# A nanobody against a DUF2197 protein, side chain by side chain

Our target was the DUF2197 domain-containing protein of Rhodococcus hoagii: MRKFLPYFSTRRGAARVYHNFLDCPAGMRIARADREPGVGPDGLAYPQCEQCAAWDDKIAQSRSALHRWLESE

Our starting binder was a nanobody: EVQLVESGGGLVQPGGSLRLSCAASRFTINSLAMYWVRQAPGKGLEWVSEIHLFDGDTKYPDSVKGRFTISRDNAKNTLYLQMNSLRPEDTAVYYCAAAILQVSPNLNGTLEFYRGQGTLVTVSS

Predicted complex (target, then binder):
Amino acid sequence: MRKFLPYFSTRRGAARVYHNFLDCPAGMRIARADREPGVGPDGLAYPQCEQCAAWDDKIAQSRSALHRWLESE
Amino acid sequence: EVQLVESGGGLVQPGGSLRLSCAASRFTINSLAMYWVRQAPGKGLEWVSEIHLFDGDTKYPDSVKGRFTISRDNAKNTLYLQMNSLRPEDTAVYYCAAAILQVSPNLNGTLEFYRGQGTLVTVSS
């Protein structure tokens, strides 16, 4: 899992979400020609992809998870 | 499998400084964060520094803030802990640790943690 700068698809009919992980399954399916940097077109802010949001939540909880791991050691 | 090897521990007087190193091997691009943790005699493991691999953000508990600095050299795949103004209370075995997010088929992911064998730091007159 690799966190990355935000990107979205410019393809007509694509899901209106941005991704911020290179190995997000939905993000990986976007062809390079359709991929644009940012959180949405022309200043419009798309919501974050659900998978990317779940991974960001895991990162945000990493210190709490570390403390639980340290207690089990 | 990630392997972590700490070095640089030793005996130092109060007020002194030490720099610990952690050599990482088989380090994968899916690591999220690295840490230094310590275990003082008769006590549990305690977090003492954190660095996030994607933005380089660092964090410290109040007990070491301003005295300890975590850093990373990506070219050498090495994590450092610079420890200044050492106190007898800093005496501990210091471990390098890494958090890795393992992606599962259900896309939830699981944080897995790894640590090395540790390096002993003794702060005494």

Residues are numbered sequentially along each chain, not by an antibody scheme. Every structure and binding effect here was computed, and none was measured.

Let's get our bearings. The site combined the target's N-terminal loop, Met1 to Leu5, with a helical surface running from about Gln51 to Leu70. In the starting model, the binder's Leu32 in CDR1 and Phe54 in CDR2 reached both that loop and target Ile59. CDR3 lay along the helical surface, from Gln51 and Trp55 to Trp69.

The binder's framework took part too, with Val37, Leu45 and Trp47 covering the patch around target Leu66 and Leu70. Salt bridges joined binder Glu50 to target Arg63, and binder Arg115 to target Glu73. Each candidate was built on the current lead, initially this starting design, and compared with it.

## CDR3 along the helical surface

We begin with L111Y, which was predicted to bind more weakly. The binder's Leu111 had rested against target Ser62, and with tyrosine there the complex could not be modelled with confidence. A long aromatic side chain may not have fitted so close to the helix, but that is only an inference.

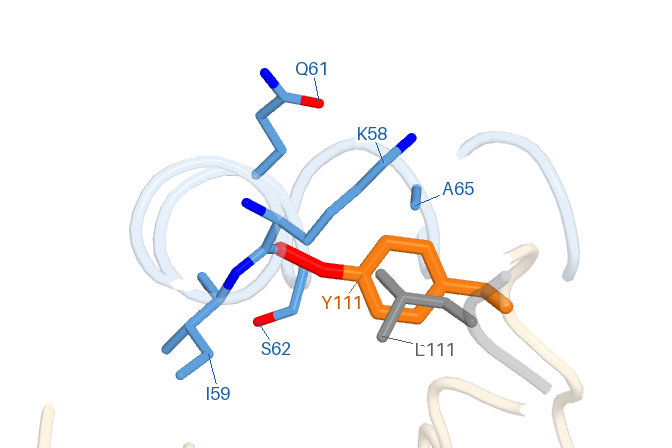
L111Y near target Lys58, Ser62 and Ala65, with the old side chain in gray, the new one in orange and target residues in blue. These views use one predicted model apiece and draw its polar contacts as dashes; the text counts only contacts that most of the models share.

The calculation also disfavored F113Y. Binder Phe113 had occupied a hydrophobic patch formed by target Ala65, Leu66 and Trp69, whereas the candidate had no reliable placement. Tyrosine adds only a hydroxyl, so one plausible cost was burying a polar group without a hydrogen-bond partner.

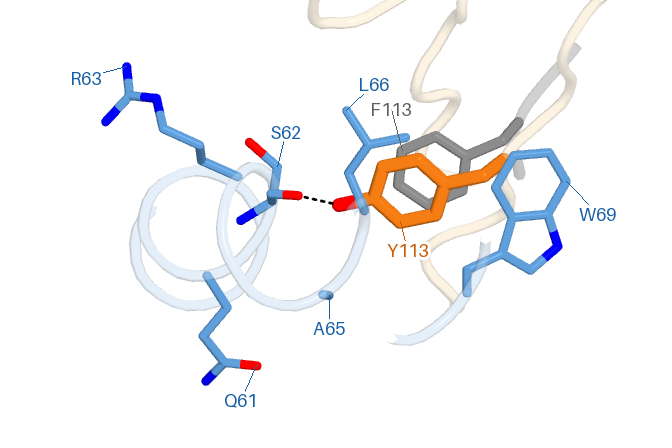
F113Y beside target Ala65, Leu66 and Trp69.

With L107Q, predicted binding stayed about the same. Binder Leu107 had hydrogen-bonded to target Gln51 through its backbone, while the glutamine only grazed that residue. That particular bond apparently mattered little, and the starting design remained the current lead.

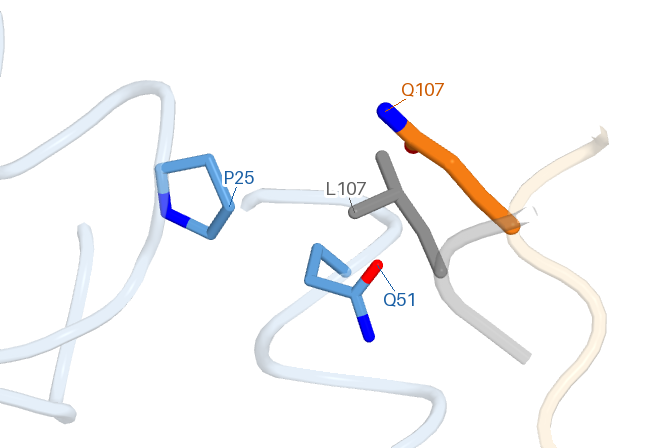
L107Q with target Pro25 and Gln51.

## Around the N-terminal loop, Ser62 and Trp55

The candidate carrying L32H was expected to be a stronger binder, and it became the current lead. In CDR1, Leu32 had leaned on target Met1 and Ile59, yet histidine only brushed Met1.

So look at its neighbors. Binder Leu53 now met target Lys3, binder Val103 reached Met1, and binder Phe54 traded target Ile59 for Phe4. The more polar histidine may have let the surrounding residues settle against the N-terminal loop.

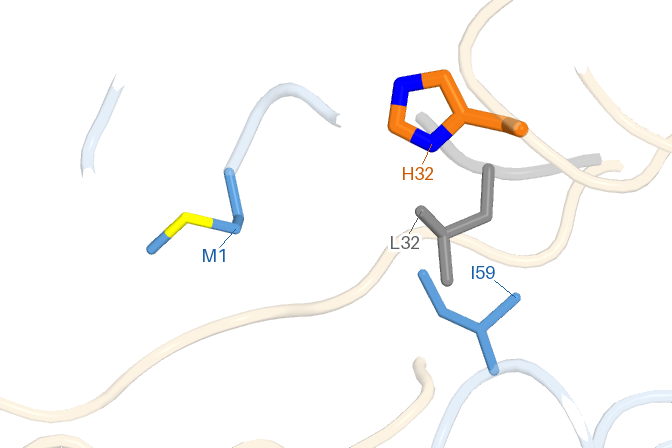
L32H with target Met1 and Ile59.

A99Q, in CDR3, was predicted to be harmless but no improvement, and was set aside. Alanine had scarcely reached target Ser62; glutamine pressed against it and hydrogen-bonded to its backbone. Binder Val37 and Leu111 gained packing, but binder Trp47 lost target His67 and binder Lys59 lost Arg63. Those gains and losses may have cancelled.

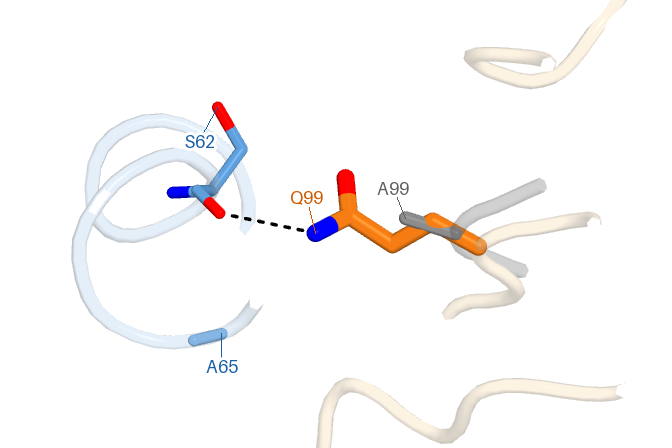
A99Q beside target Ser62 and Ala65.

Next came F54V in CDR2, which the calculation neither favored nor disfavored. Phenylalanine had lain against target Lys3 and Phe4, and valine lay against Lys3 and Leu5. A smaller hydrophobic group seemed to serve this loop equally well, and the current lead kept Phe54.

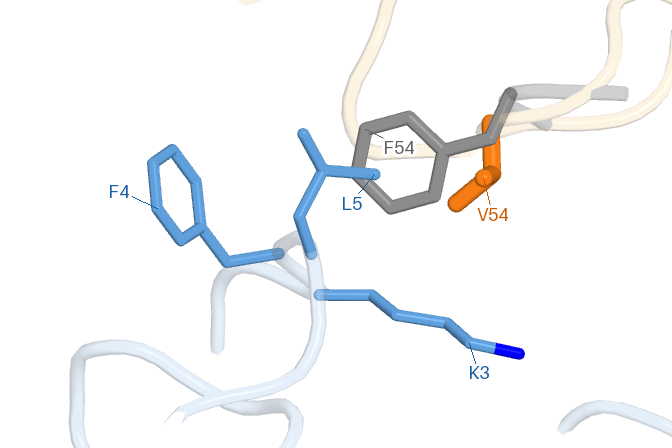
F54V against target Lys3, Phe4 and Leu5.

S31G left the binding prediction essentially unchanged and was not kept. The binder's Ser31 had only skimmed target Lys3, and glycine skimmed Arg2 and Lys3. In this background, the CDR1 serine had little interaction to lose.

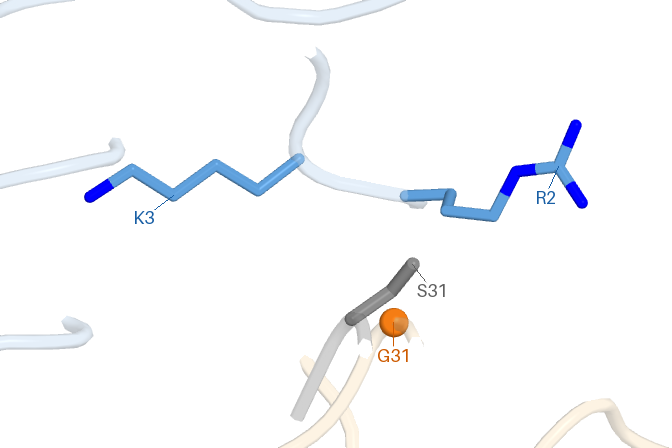
S31G near target Arg2 and Lys3.

Back in CDR3, L107S was predicted to be harmful. In the current lead, Leu107 now nestled among target Pro25, Gln51 and Trp55, with a backbone hydrogen bond to Trp55. Serine kept no lasting contact, and hydrogen bonds gained from binder Tyr35 to target Ser62 and binder Gly109 to target Lys58 did not make up the difference. Since glutamine had been tolerated earlier, reach may have mattered more here than hydrophobicity alone.

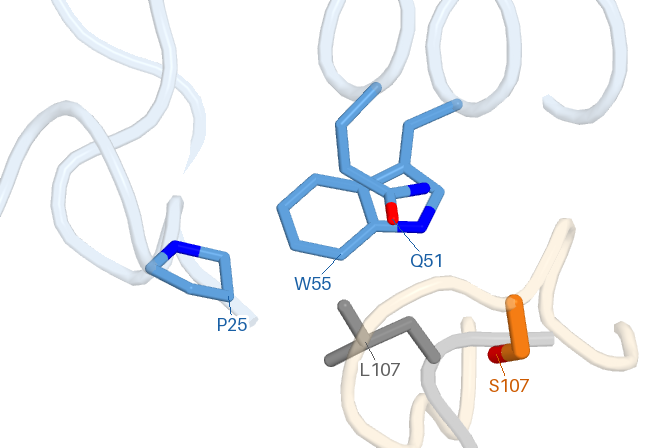
L107S with target Pro25, Gln51 and Trp55.

A33V gave a candidate predicted to bind more tightly, so this CDR1 mutation joined L32H in the current lead. Where alanine had hardly met target Ser62, valine packed against it, and binder Tyr35 regained the hydrogen bond to Ser62 that it had made at the start. The added methyl groups probably filled a small gap beside the helix.

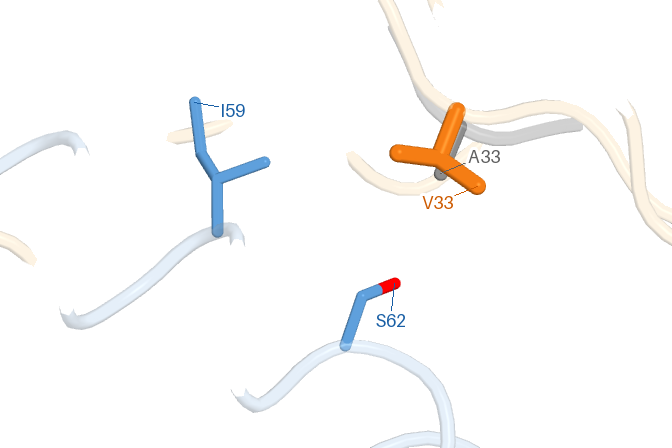
A33V beside target Ile59 and Ser62.

The A99P candidate was expected to be a weaker binder. Both alanine and proline made only glancing contact with target Ser62, but other binder residues lost ground: Tyr35 gave up its hydrogen bond to Ser62, and Val37 and Trp47 parted from target Leu66 and His67, respectively. Proline restricts the backbone and removes its amide hydrogen, which may have distorted the base of CDR3.

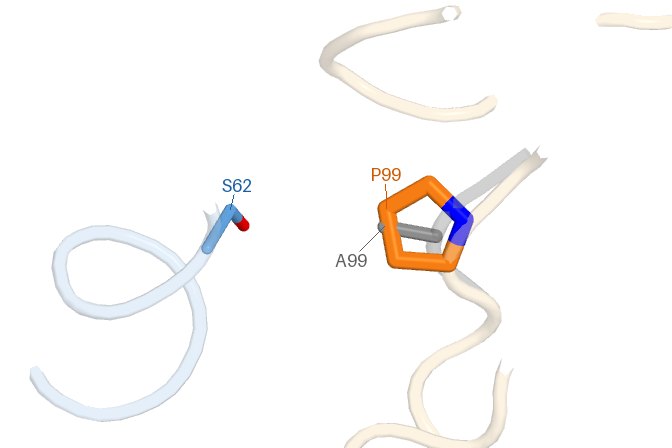
A99P next to target Ser62.

For G109A, the calculation showed no real preference, and glycine stayed. Either residue at this CDR3 position lay at the fringe of target Trp55 and Lys58. Binder Leu53 and Leu101 picked up target Ile59, while binder Val37, Phe54 and Ala97 lost some packing, in what looked like an even exchange.

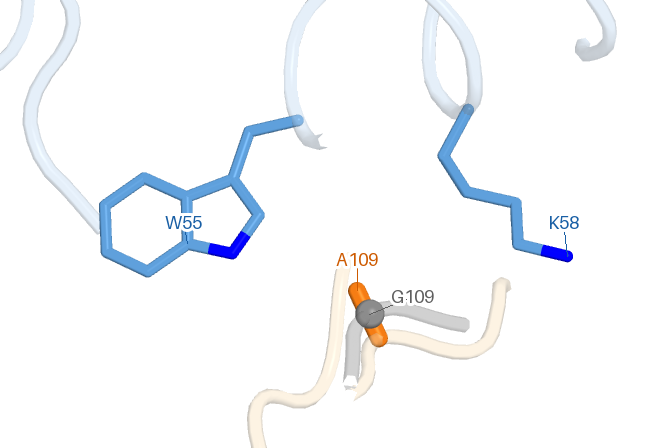
G109A near target Trp55 and Lys58.

## Around Lys3 and Arg63

L53P, in CDR2, was predicted to bind far more tightly and was carried into the current lead. Proline sat against target Lys3, just as leucine had. The notable change was at binder Ser31, which now made a backbone-to-backbone hydrogen bond with Lys3 and also bonded to that backbone through its side chain.

Binder Val37 and Ala97 meanwhile lost their contacts with target Leu66 and Trp69. My reading is that proline shaped CDR2 so that CDR1 could pair with the target's N-terminal loop, outweighing those losses.

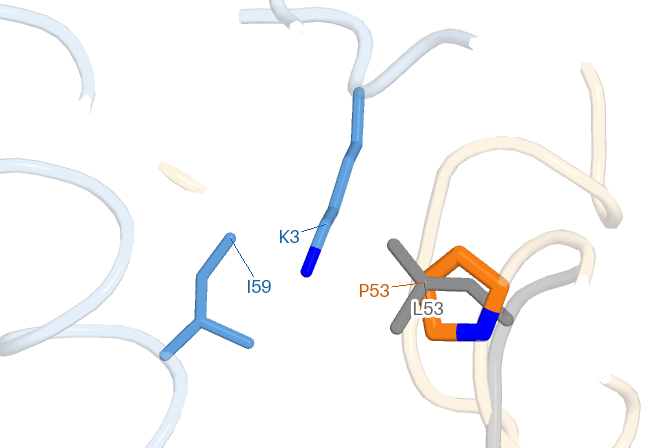
L53P with target Lys3 and Ile59.

The pair S31P+A99Y was strongly disfavored by the calculation. Binder Ser31 had been packing against target Arg2 and bonding to Lys3, while binder Ala99 lay just within reach of Ser62. With both replaced, no trustworthy arrangement of the complex emerged. Proline would remove the serine's hydroxyl and amide hydrogen, and tyrosine might crowd the helix, but we cannot assign the blame to either mutation.

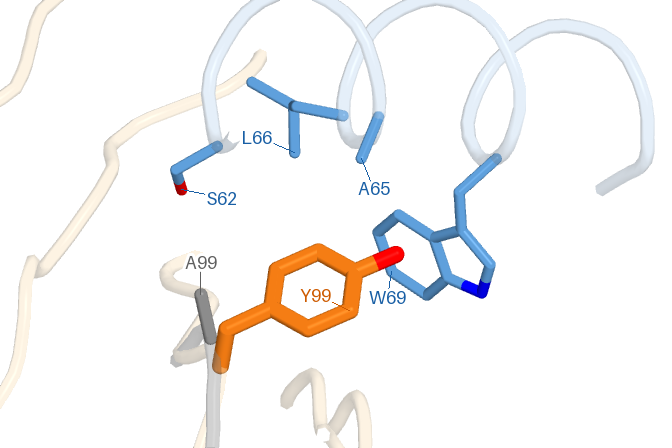
A99Y, with the variant laid onto the earlier design's pose, near target Ser62, Ala65, Leu66 and Trp69.

With Y35M, the nanobody was expected to be a much weaker binder. In CDR1, Tyr35 had packed against target Ser62 and Leu66 while hydrogen-bonding to Ser62 and the backbone of Arg63. Methionine touched Arg63, Leu66 and His67, but had no hydroxyl for those bonds.

The disturbance spread, too. Binder Ser31 lost its backbone pairing with target Lys3, framework Leu45 and Trp47 lost packing, and binder Lys59 came near the similarly charged target Arg63. Tyrosine's combination of ring and hydroxyl seemed to hold the wider interface in register.

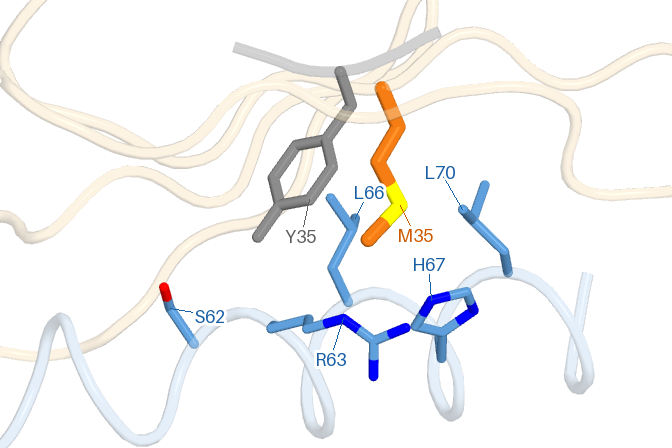
Y35M among target Ser62, Arg63, Leu66, His67 and Leu70.

K59W was predicted to be harmless, without any clear benefit, so lysine stayed. In CDR2, Lys59 had made only marginal contact with target Arg63, whereas tryptophan lay against it. Aromatic rings often suit arginine's flat charged group, and the contacts don't explain why this brought no gain.

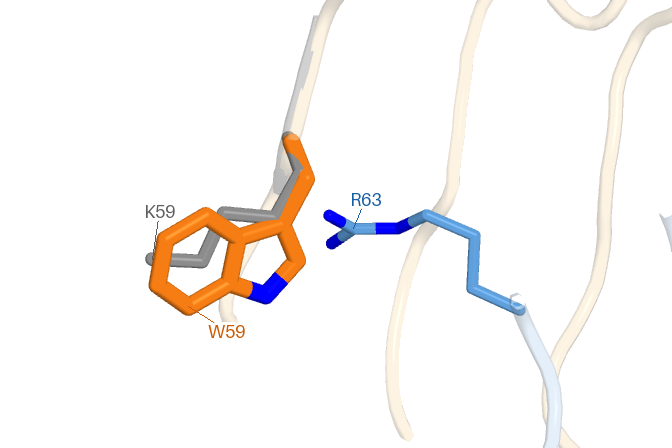
K59W beside target Arg63.

The calculation favored H52Q+F54V, and both CDR2 mutations entered the current lead. His52 had made no consistent contact, while glutamine lightly touched target Ile59. Valine covered target Lys3, Phe4 and Leu5, as phenylalanine by then did. Elsewhere, binder Val37 recovered target Leu66, and binder Lys59 packed against Arg63.

It is tempting to credit glutamine, since F54V alone had been neutral. But that was in an earlier background, and H52Q was never tried alone, so the credit belongs to the pair.

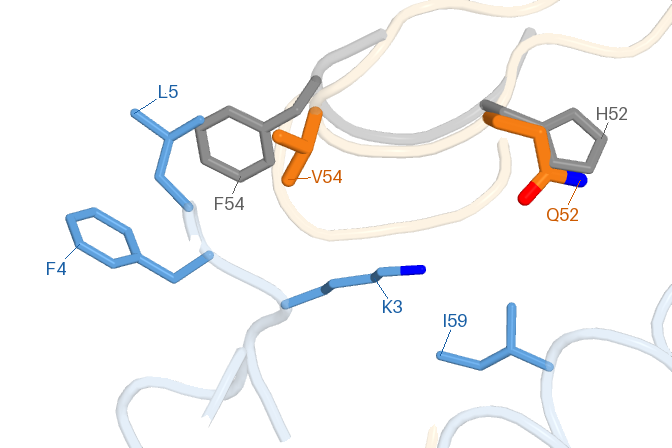
H52Q+F54V with target Lys3, Phe4, Leu5 and Ile59.

## The CDR3 rim

E112F made no appreciable difference to predicted binding and was not adopted. Neither glutamate nor phenylalanine held a steady contact with the target, although the flanking binder residues both did. Binder Leu107 lost its packing against target Trp55, at no evident cost. Position 112 probably faced away from the site, leaving the new ring nothing to cover.

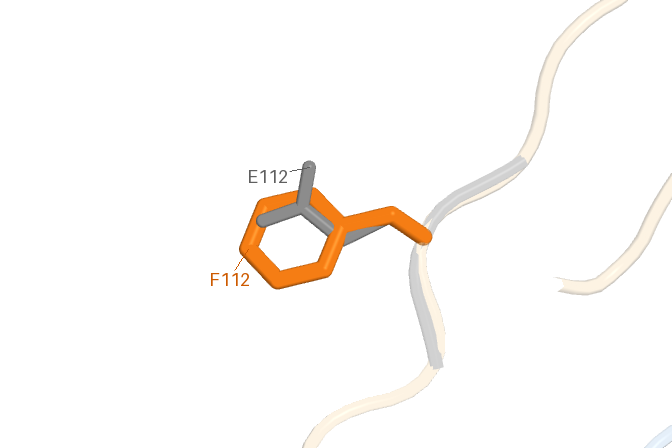
E112F, with no target residue close enough to be drawn.

## The whole interface

The best design overall carried L32H+A33V+H52Q+L53P+F54V and was predicted to bind far more tightly than the start, with a confidently modelled interface.

Here is its sequence: EVQLVESGGGLVQPGGSLRLSCAASRFTINSHVMYWVRQAPGKGLEWVSEIQPVDGDTKYPDSVKGRFTISRDNAKNTLYLQMNSLRPEDTAVYYCAAAILQVSPNLNGTLEFYRGQGTLVTVSS

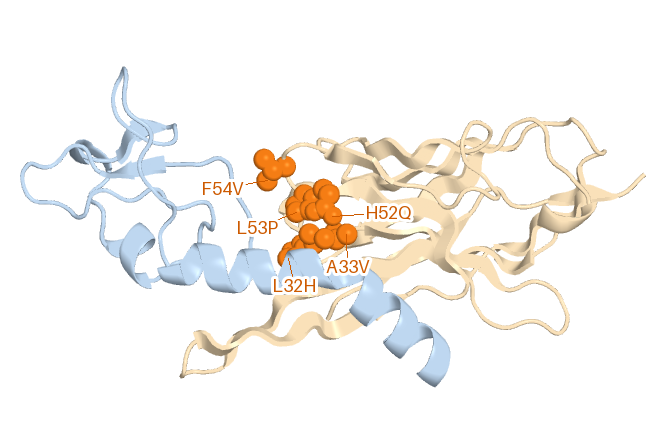
The whole final complex, with the target in pale blue, the binder in pale orange and the side chains that differ from the start as orange spheres.

So what did this target want from a binder? At its N-terminal loop, the predictions favored backbone pairing, from binder Ser31 to target Lys3 and binder Leu101 to target Met1. Around those bonds, they preferred histidine at binder position 32, proline at 53, and glutamine at 52 together with valine at 54.

Along the helical surface, they favored Val33 and the hydrogen-bonding Tyr35 beside target Ser62. In CDR3, they preferred leucine at 111, phenylalanine at 113, and a side chain longer than serine at 107, with Leu101 and Val103 lying against target Trp55. The hydrophobic framework residues Val37, Leu45 and Trp47 and the salt bridges from Glu50 and Arg115 completed the modelled interface, though they were never varied.

The changes to avoid, by these predictions, were tyrosine at binder position 111 or 113, methionine at 35, serine at 107, proline at 99, and S31P+A99Y together. Extra aromatic bulk at 59 or 112 earned nothing. What the predictions favored was a close, largely hydrophobic fit along the helix, anchored by Tyr35, with loops shaped to meet the target's N-terminal backbone.